# Interface mutations in a nanobody against a TACK group peroxiredoxin

The target is a peroxiredoxin from the TACK group: MAKVGIVLGTNELSKVLYAGMWAVISASMGDEVIVFATMDGVKAFLKENPDFKVTDEASKKVKESKEDVLSYYRKAKKTGKLKIYACSYASKLFGLEKGNYDDVVDDIVGITSFQMDLEGGQLLSVW

The starting binder is a nanobody (VHH), numbered sequentially along its chain: EVQLVESGGGLVQPGGSLTLSCAASGFTLSSYIVAWYRQAPGKKRELVAGIGPGGIKFYMDSVKGRFTISRDNAKNSVYLQMNSLRAEDTAVYYCAAVRNGGIDPPELSFYWGQGTLVTVSS

Predicted structure:
């Protein structure tokens, strides 16, 4: 059984979707998946007003399709194989606490905790 | 019968090319995320490339520029064009499909195949 780590450092809509697709297919295959949202990436998981950037052509097409990009993360969590962490530094930078995040977010942790949990897994960085 | 079948694996020299096919029967792939995985002997399984229902593609870093994933809904198939093959690409390649809802029952929304062997050797 493999581990997959996904660092999500952006709230660009198409990239949040890419990370979600990696997460759901890997979790469905039975891999342990850890998403680490950092920097602007934490904004994708805000409870009330998820904040997405729509600047590239792919993001504009995703927005036009009205696809719910977070649905991929919710499906991956239903497998029991996905953990979603928000970066503690980024959370402090934006004044965010656990309650500000969607329930899909499991915890606020530092990058060291993410690195230890991933040890030896495949890493994907999405910026 | 509902199944997802890989084909196109084989023996190839370094620098060569292969096209892998992933064909669905008994269900329609057009609304699925389809991804290729690979596993070398003694190694952990890794995700190689994927394609979403809208045609958005993603690749692991080590295959970017060498591999191309594509979808042909008319043939109910997904393809992985592998160019500039290296010894490190030697693995069993698996095709997997997942859908986040739709008309299919939830318990039938995920499929994967038996795999096809790719050997890159001098």
């Amino acid at each position: 059984m493999a581990k997959v780590g996904i660092v999500l450092g952006t709230n660009e809509l198409s990239k949040v979707l890419y990370a979600g697709m990696w997460a759901v297919i890997s979790a469905s295959m039975g891999d342990e998946v850890i998403v680490f949202a950092t920097m602007d990436g934490v904004k994708a998981f805000l409870k009330e007003n998820p904040d997405f950037k729509v600047t590239d052509e792919a993001s504009k097409k995703v927005k036009e399709s009205k696809e719910d990009v977070l649905s991929y993360y919710r499906k991956a969590k239903k497998t029991g194989k996905l953990k979603i962490y928000a970066c503690s530094y980024a959370s402090k930078l934006f004044g965010l606490e656990k309650g500000n995040y969607d329930d899909v977010v499991d915890d606020i942790v530092g990058i060291t905790s993410f690195q230890m949990d991933l040890e030896g897994g495949q890493l994907l960085s999405v910026w | 019968e509902v199944q997802l079948v890989e084909s196109g694996g084989g023996l190839v020299q370094p620098g060569g090319s292969l096209t892998l096919s992933c064909a669905a029967s008994g269900f329609t792939l057009s609304s699925y995320i389809v991804a290729w995985y690979r596993q070398a002997p003694g190694k952990k399984r890794e995700l190689v490339a994927g394609i979403g229902p809208g045609g958005i593609k993603f690749y692991m870093d080590s295959v970017k520029g060498r591999f191309t994933i594509s979808r042909d809904n008319a043939k109910n198939s997904v393809y992985l064009q592998m160019n500039s093959l290296r010894a490190e690409d030697t693995a069993v390649y698996y095709c997997a499909a997942v859908r986040n809802g739709g008309i299919d029952p939830p318990e039938l929304s995920f499929y994967w195949g038996q795999g096809t062997l790719v050997t890159v050797s001098s």

All structures here are predicted, and each binding outcome is computed from the modelled interface rather than measured.

## 1. Isoleucine 56 to leucine and phenylalanine 58 to glutamine

Mutating isoleucine 56 to leucine and phenylalanine 58 to glutamine in the binder's CDR2 greatly reduces predicted binding. In the starting design, Ile56 rests against target Tyr18, and Phe58 against target Met21 and Trp22. The variant cannot be placed reliably. A polar amide probably suits this hydrophobic patch poorly, but the two mutations cannot be judged separately. The starting design remains the running best.

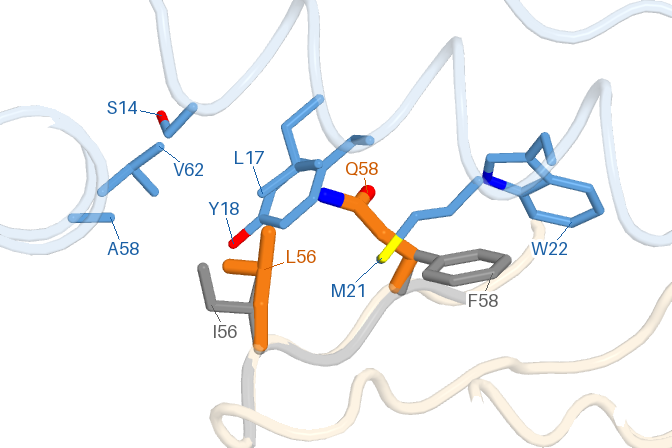
Isoleucine 56 to leucine and phenylalanine 58 to glutamine, overlaid on the earlier pose, with old side chains gray, new ones orange, and target residues including Tyr18, Met21 and Trp22 blue. Dashes in these pictures mark polar contacts in a single prediction; the text counts only contacts that most of the models share.

## 2. Alanine 96 to leucine

The framework mutation alanine 96 to leucine scores far below the running best and is dropped. Ala96, at the base of CDR3, meets target Ile25 with only a methyl group for a side chain. The variant has no dependable pose, which suggests there is little room for anything larger.

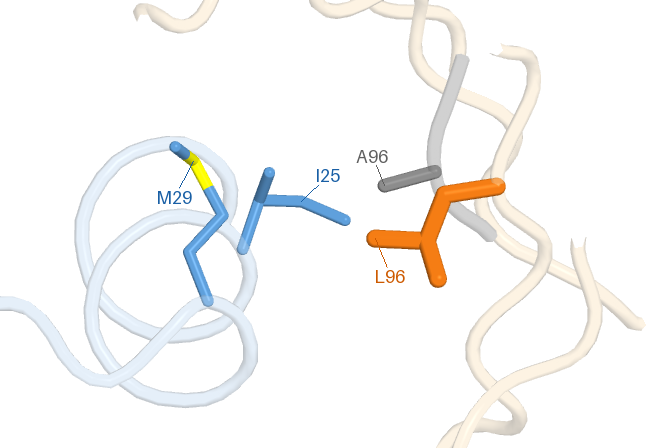
Alanine 96 to leucine, beside target Ile25 and Met29.

## 3. Asparagine 100 to leucine

Changing asparagine 100 to leucine in CDR3 leaves predicted binding essentially unchanged. Asn100 hydrogen-bonds to target Ser71 and lies against target Tyr72, whereas leucine keeps only the Tyr72 contact. Added nonpolar surface may roughly compensate for the lost bond. The running best retains asparagine.

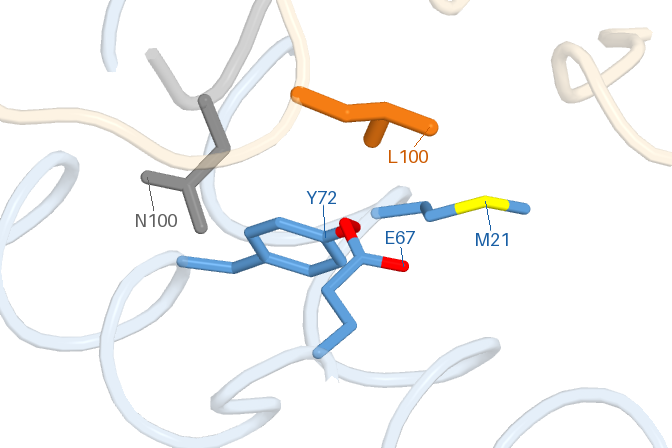
Asparagine 100 to leucine near target Met21, Glu67 and Tyr72, with the old binder overlaid on the new pose.

## 4. Phenylalanine 58 to tyrosine

Predicted affinity falls sharply on mutating the binder's phenylalanine 58 to tyrosine, and the change is discarded. Phe58 sits against target Met21 and Trp22, while the variant's placement is uncertain. Tyrosine adds only a hydroxyl, so the likely cost is crowding at the ring's tip or burial of an unpartnered polar group.

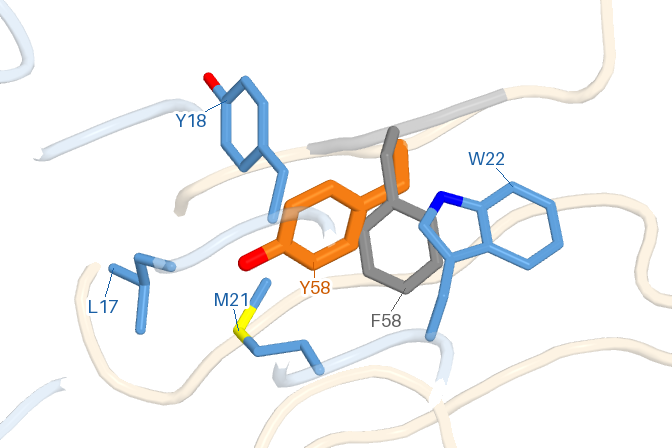
Phenylalanine 58 to tyrosine, overlaid on the earlier pose, with target Leu17, Tyr18, Met21 and Trp22.

## 5. Isoleucine 33 to proline and serine 109 to aspartate

Together, isoleucine 33 to proline in CDR1 and serine 109 to aspartate in CDR3 are expected to hurt severely, and neither is kept. Ile33 contacts target Met21 and Tyr72, and Ser109 hydrogen-bonds to target Lys75. No trustworthy pose emerges for the variant. Proline could distort the backbone, and aspartate adds a charge that is costly to bury, but either mutation could be responsible.

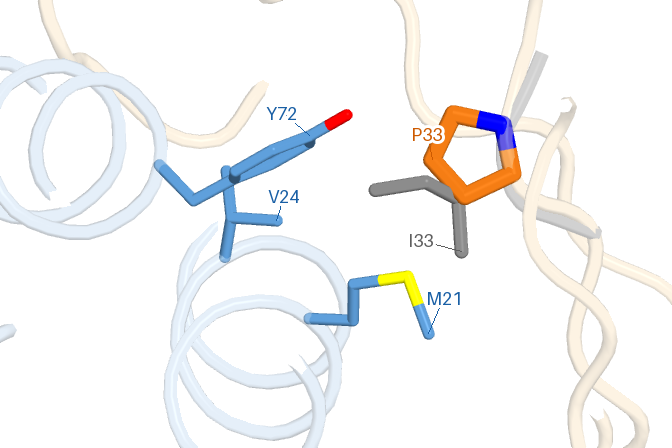
Isoleucine 33 to proline, overlaid on the earlier pose, with target Met21, Val24 and Tyr72.

## 6. Lysine 57 to threonine and phenylalanine 58 to isoleucine

The CDR2 pair of lysine 57 to threonine and phenylalanine 58 to isoleucine comes out behind in the prediction and is set aside. Binder position 57 only grazes target Tyr18 with either residue. At position 58, isoleucine keeps the contact with target Trp22 but exchanges Met21 for Tyr18. The decline could reflect that rearrangement or an indirect effect of threonine.

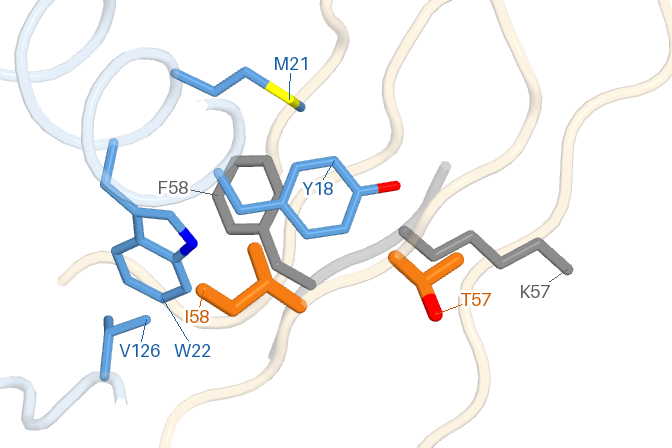
Lysine 57 to threonine and phenylalanine 58 to isoleucine, with target Tyr18, Met21, Trp22 and Val126.

## 7. Alanine 96 to serine

Mutating the binder's alanine 96 to serine reduces predicted binding, so alanine stays. The variant's pose is too uncertain to show whether the contact with target Ile25 survives. Serine costs less than leucine does in round 2, suggesting that this site needs a small residue above all, and preferably a nonpolar one.

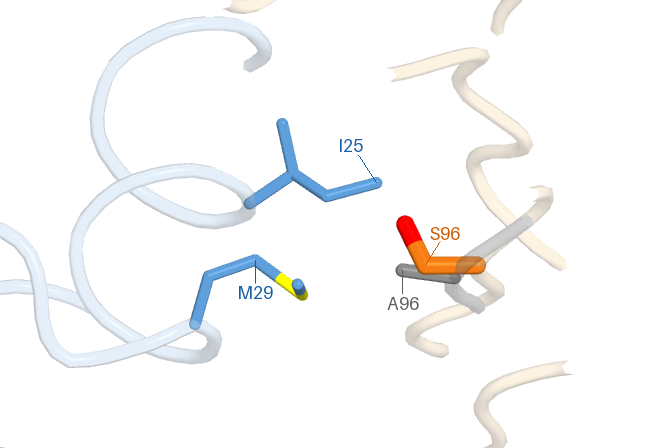
Alanine 96 to serine, beside target Ile25 and Met29.

## 8. Glycine 54 to tyrosine and asparagine 100 to isoleucine

Combining glycine 54 to tyrosine in CDR2 with asparagine 100 to isoleucine in CDR3 improves predicted binding, giving a new running best. Gly54 has no persistent contact, whereas Tyr54 reaches target Leu17, Ser65 and Glu67 and hydrogen-bonds to the glutamate. Ile100 gives up the hydrogen bond to target Ser71, keeps Tyr72, and adds Val24 and Lys75. Both mutations plausibly bury more surface, and neither can be credited alone.

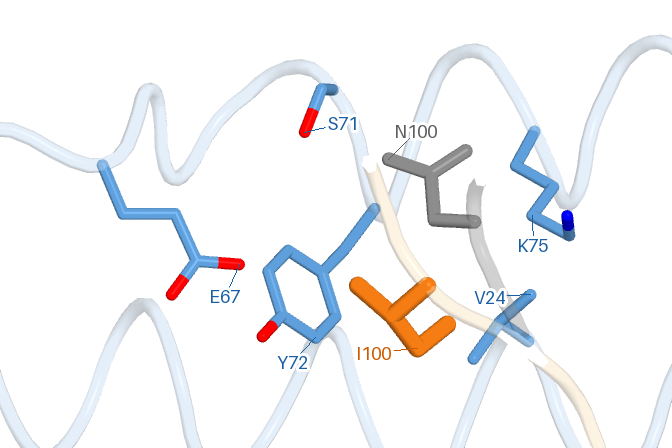
Asparagine 100 to isoleucine, among target Val24, Glu67, Ser71, Tyr72 and Lys75.

## 9. Tyrosine 59 to arginine

The CDR2 mutation tyrosine 59 to arginine scores below the running best and is not adopted. Tyr59 lightly brushes target Tyr18 and Trp22, while arginine finds no lasting partner. The backbone hydrogen bond from binder Arg99 to target Lys75 also disappears, so this peripheral tyrosine may influence how the whole nanobody sits.

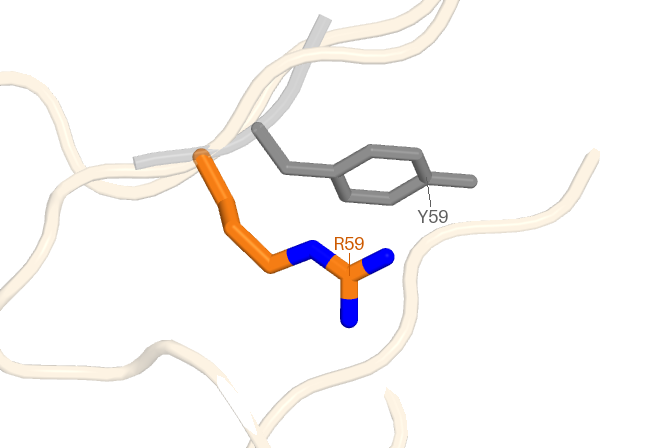
Tyrosine 59 to arginine, with no target residue near enough to be drawn.

## 10. Glycine 52 to asparagine

With glycine 52 to asparagine in CDR2, predicted affinity rises, and the mutation is carried forward. Gly52 makes only marginal contact with target Met21, but Asn52 hydrogen-bonds to target Glu67 and Tyr72. Its amide appears well suited to these polar groups bordering the hydrophobic surface. Elsewhere, binder Ile33 gains target Ile25, binder Ile56 trades target Tyr18 for Val62, and binder Lys44 gains a hydrogen bond to the backbone of target Gly120.

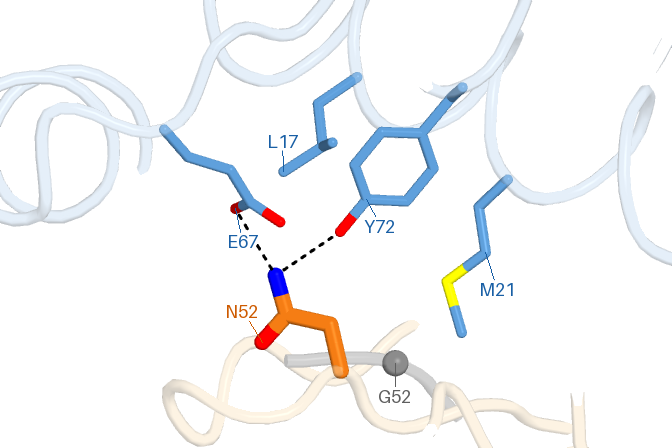
Glycine 52 to asparagine, with target Leu17, Met21, Glu67 and Tyr72.

## 11. Valine 98 to serine

Changing valine 98 to serine in CDR3 puts the variant far behind in the prediction, and valine is retained. Val98 lies against target Ile25, whereas the serine variant has no well-defined placement. As at binder position 96, a hydroxyl seems a poor substitute for hydrocarbon beside this isoleucine.

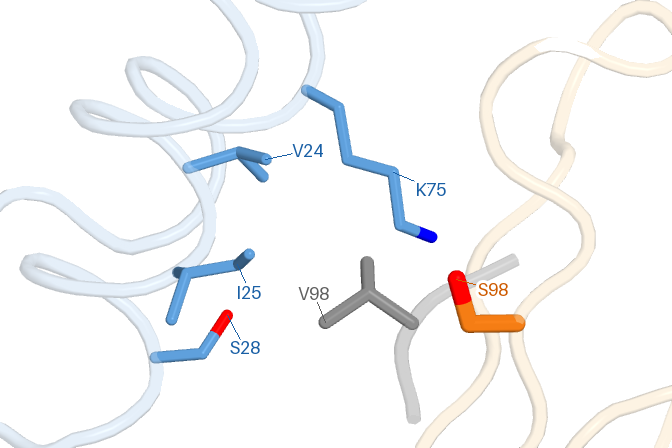
Valine 98 to serine, with target Val24, Ile25, Ser28 and Lys75.

## 12. Isoleucine 56 to phenylalanine

Mutating isoleucine 56 to phenylalanine in CDR2 leaves predicted binding about the same, so the running best stands. Ile56 touches target Leu17 and Val62, and the ring extends this to Ser14, Tyr18, Met21 and Ala58 of the target. However, binder Tyr59 loses its backbone hydrogen bond to target Tyr18, and binder Met60 loses contact with target Trp22. The gains and losses may cancel.

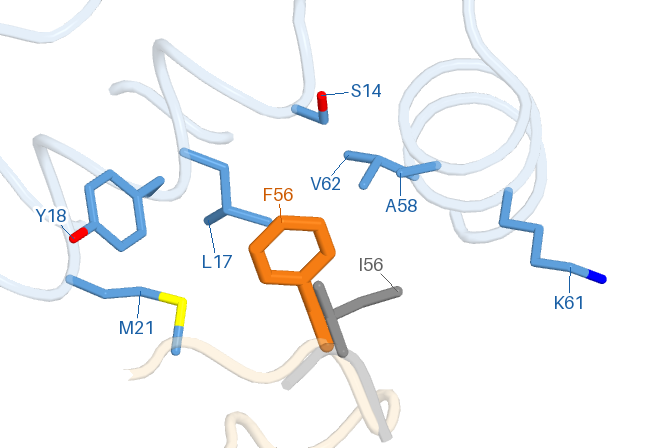
Isoleucine 56 to phenylalanine, with target Ser14, Leu17, Tyr18, Met21, Ala58, Lys61 and Val62.

## 13. Isoleucine 100 to histidine

The CDR3 mutation isoleucine 100 to histidine is expected to hurt greatly and is rejected. Ile100 nestles among target Val24, Ser71, Tyr72 and Lys75, but the histidine variant cannot be positioned with confidence. Because asparagine and leucine perform alike in round 3, polarity alone is an unlikely cause. The rigid imidazole ring may simply fit badly.

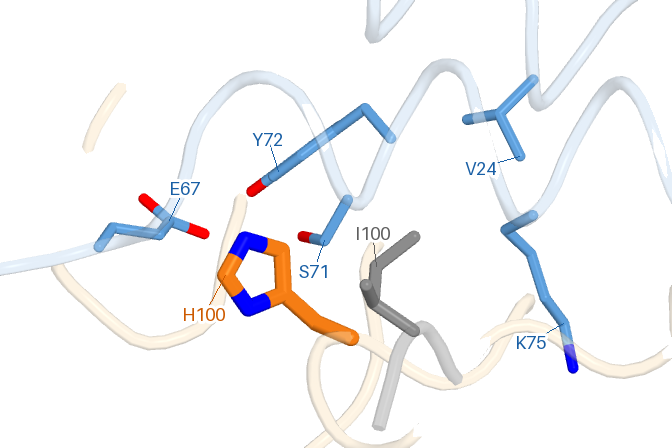
Isoleucine 100 to histidine, overlaid on the earlier pose, with target Val24, Ser71, Tyr72 and Lys75.

## 14. Phenylalanine 58 to isoleucine

Made alone, the binder mutation phenylalanine 58 to isoleucine scores above the running best and is kept. Phe58 at this stage contacts target Leu17, Tyr18 and Met21, while Ile58 contacts Tyr18, Met21 and Trp22. Binder Val98 shifts from target Ile25 to Ser28, and binder Lys44 loses its bond to target Gly120.

A compact hydrophobic side chain may fit better beside target Trp22 in this design. Round 6 includes the same mutation, but with Thr57 and before the changes at binder positions 52, 54 and 100, and either difference could explain the opposite outcome.

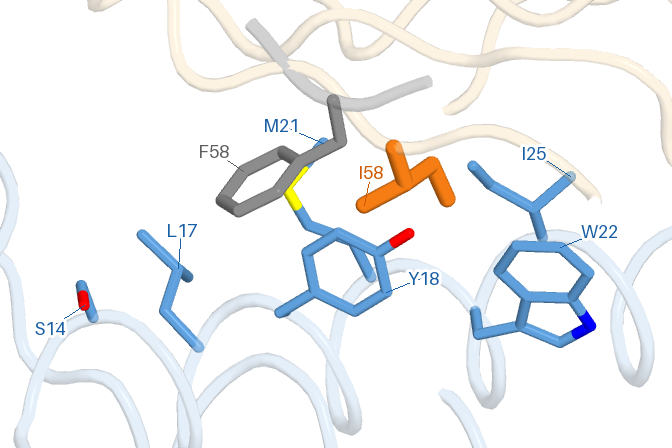
Phenylalanine 58 to isoleucine, with target Leu17, Tyr18, Met21 and Trp22.

## 15. Isoleucine 56 to phenylalanine

Repeated on the binder that now carries Ile58, isoleucine 56 to phenylalanine comes out ahead in the prediction and joins the running best. The ring keeps target Leu17 and Val62 and adds Ser14, Tyr18 and Met21, this time without losses elsewhere. Only binder position 58 differs from round 12, which suggests that a smaller neighbour lets the ring settle without disturbing adjacent contacts.

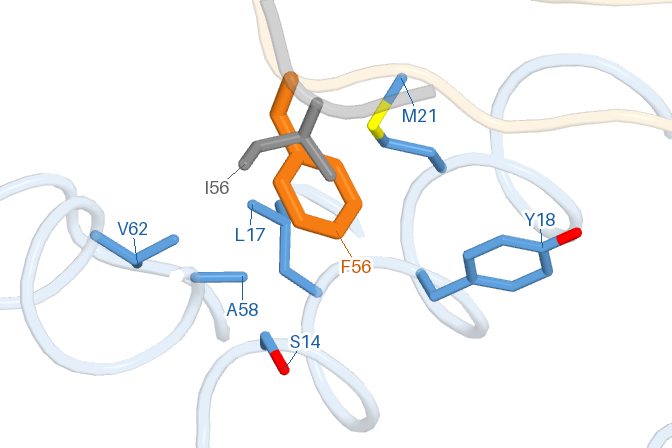
Isoleucine 56 to phenylalanine, with target Ser14, Leu17, Tyr18, Met21 and Val62.

## 16. Phenylalanine 56 to leucine

When the binder's phenylalanine 56 is changed to leucine, predicted affinity falls, and phenylalanine stays. Leucine still reaches target Leu17 and Met21 but loses Ser14, Tyr18 and Val62. Hydrophobicity alone appears insufficient, with the breadth of the ring needed to span this patch.

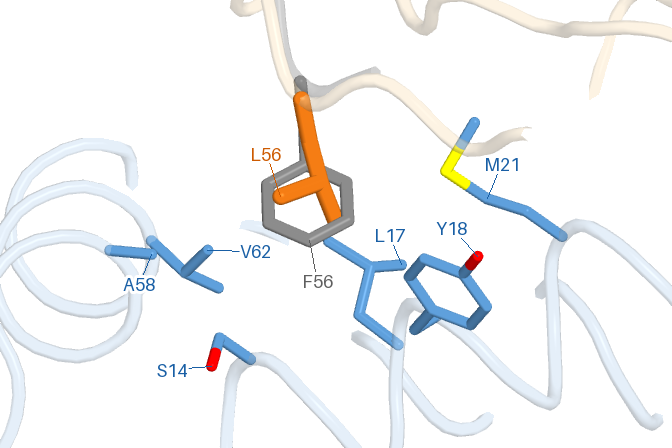
Phenylalanine 56 to leucine, with target Ser14, Leu17, Tyr18, Met21 and Val62.

## 17. Isoleucine 100 to leucine

In CDR3, isoleucine 100 to leucine scores about level with the running best, which keeps isoleucine. Leucine preserves the contacts with target Tyr72 and Lys75 but not Val24 and Ser71. The contacts do not explain why this loss costs so little, although the tolerance echoes round 3.

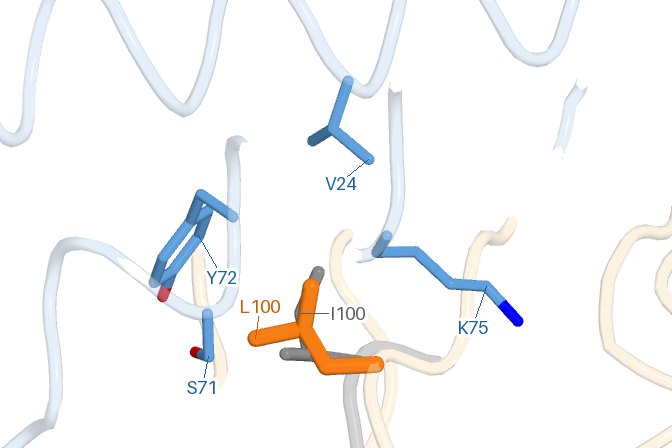
Isoleucine 100 to leucine, with target Val24, Ser71, Tyr72 and Lys75.

## The final design and what the target favors

The overall best design comes from round 15 and scores far above the start. It combines glycine 52 to asparagine, glycine 54 to tyrosine, isoleucine 56 to phenylalanine, phenylalanine 58 to isoleucine and asparagine 100 to isoleucine, and its interface is predicted with confidence.

Its sequence is: EVQLVESGGGLVQPGGSLTLSCAASGFTLSSYIVAWYRQAPGKKRELVAGINPYGFKIYMDSVKGRFTISRDNAKNSVYLQMNSLRAEDTAVYYCAAVRIGGIDPPELSFYWGQGTLVTVSS

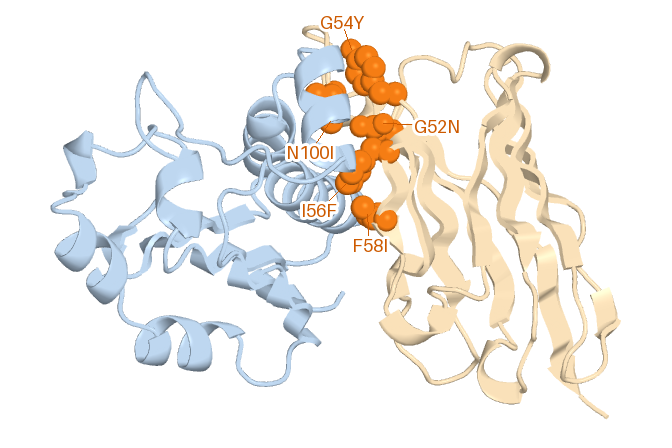
The whole final complex, with the target pale blue, the binder pale orange and side chains that differ from the start as orange spheres.

The predictions favor a binder that covers the target's largely hydrophobic helical face from Leu17 to Met29. Binder Ile33, Ala35, Tyr37 and Leu47 surround target Ile25, binder Tyr37, Arg45 and Phe110 cover target Met29, and Arg45 forms a salt bridge with target Asp31, although none of these is tested alone. Nearby, the binder does best with small, nonpolar alanine at 96 and hydrophobic valine at 98.

In CDR2, the favored arrangement is a broad phenylalanine at 56 paired with a compact isoleucine at 58, against target Tyr18 and Met21. Polar contacts lie along the border, where binder Asn52 bonds to target Glu67 and Tyr72, and binder Ser109 and the Arg99 backbone bond to target Lys75. Binder Tyr54 and Ile100 are expected to help as a pair, with leucine serving about equally at 100.

The predictions argue against bulk at binder position 96, serine at 96 or 98, tyrosine at 58, arginine at 59 and histidine at 100. Glutamine at 58, proline at 33 and aspartate at 109 are also suspect, though each is tested only alongside another mutation.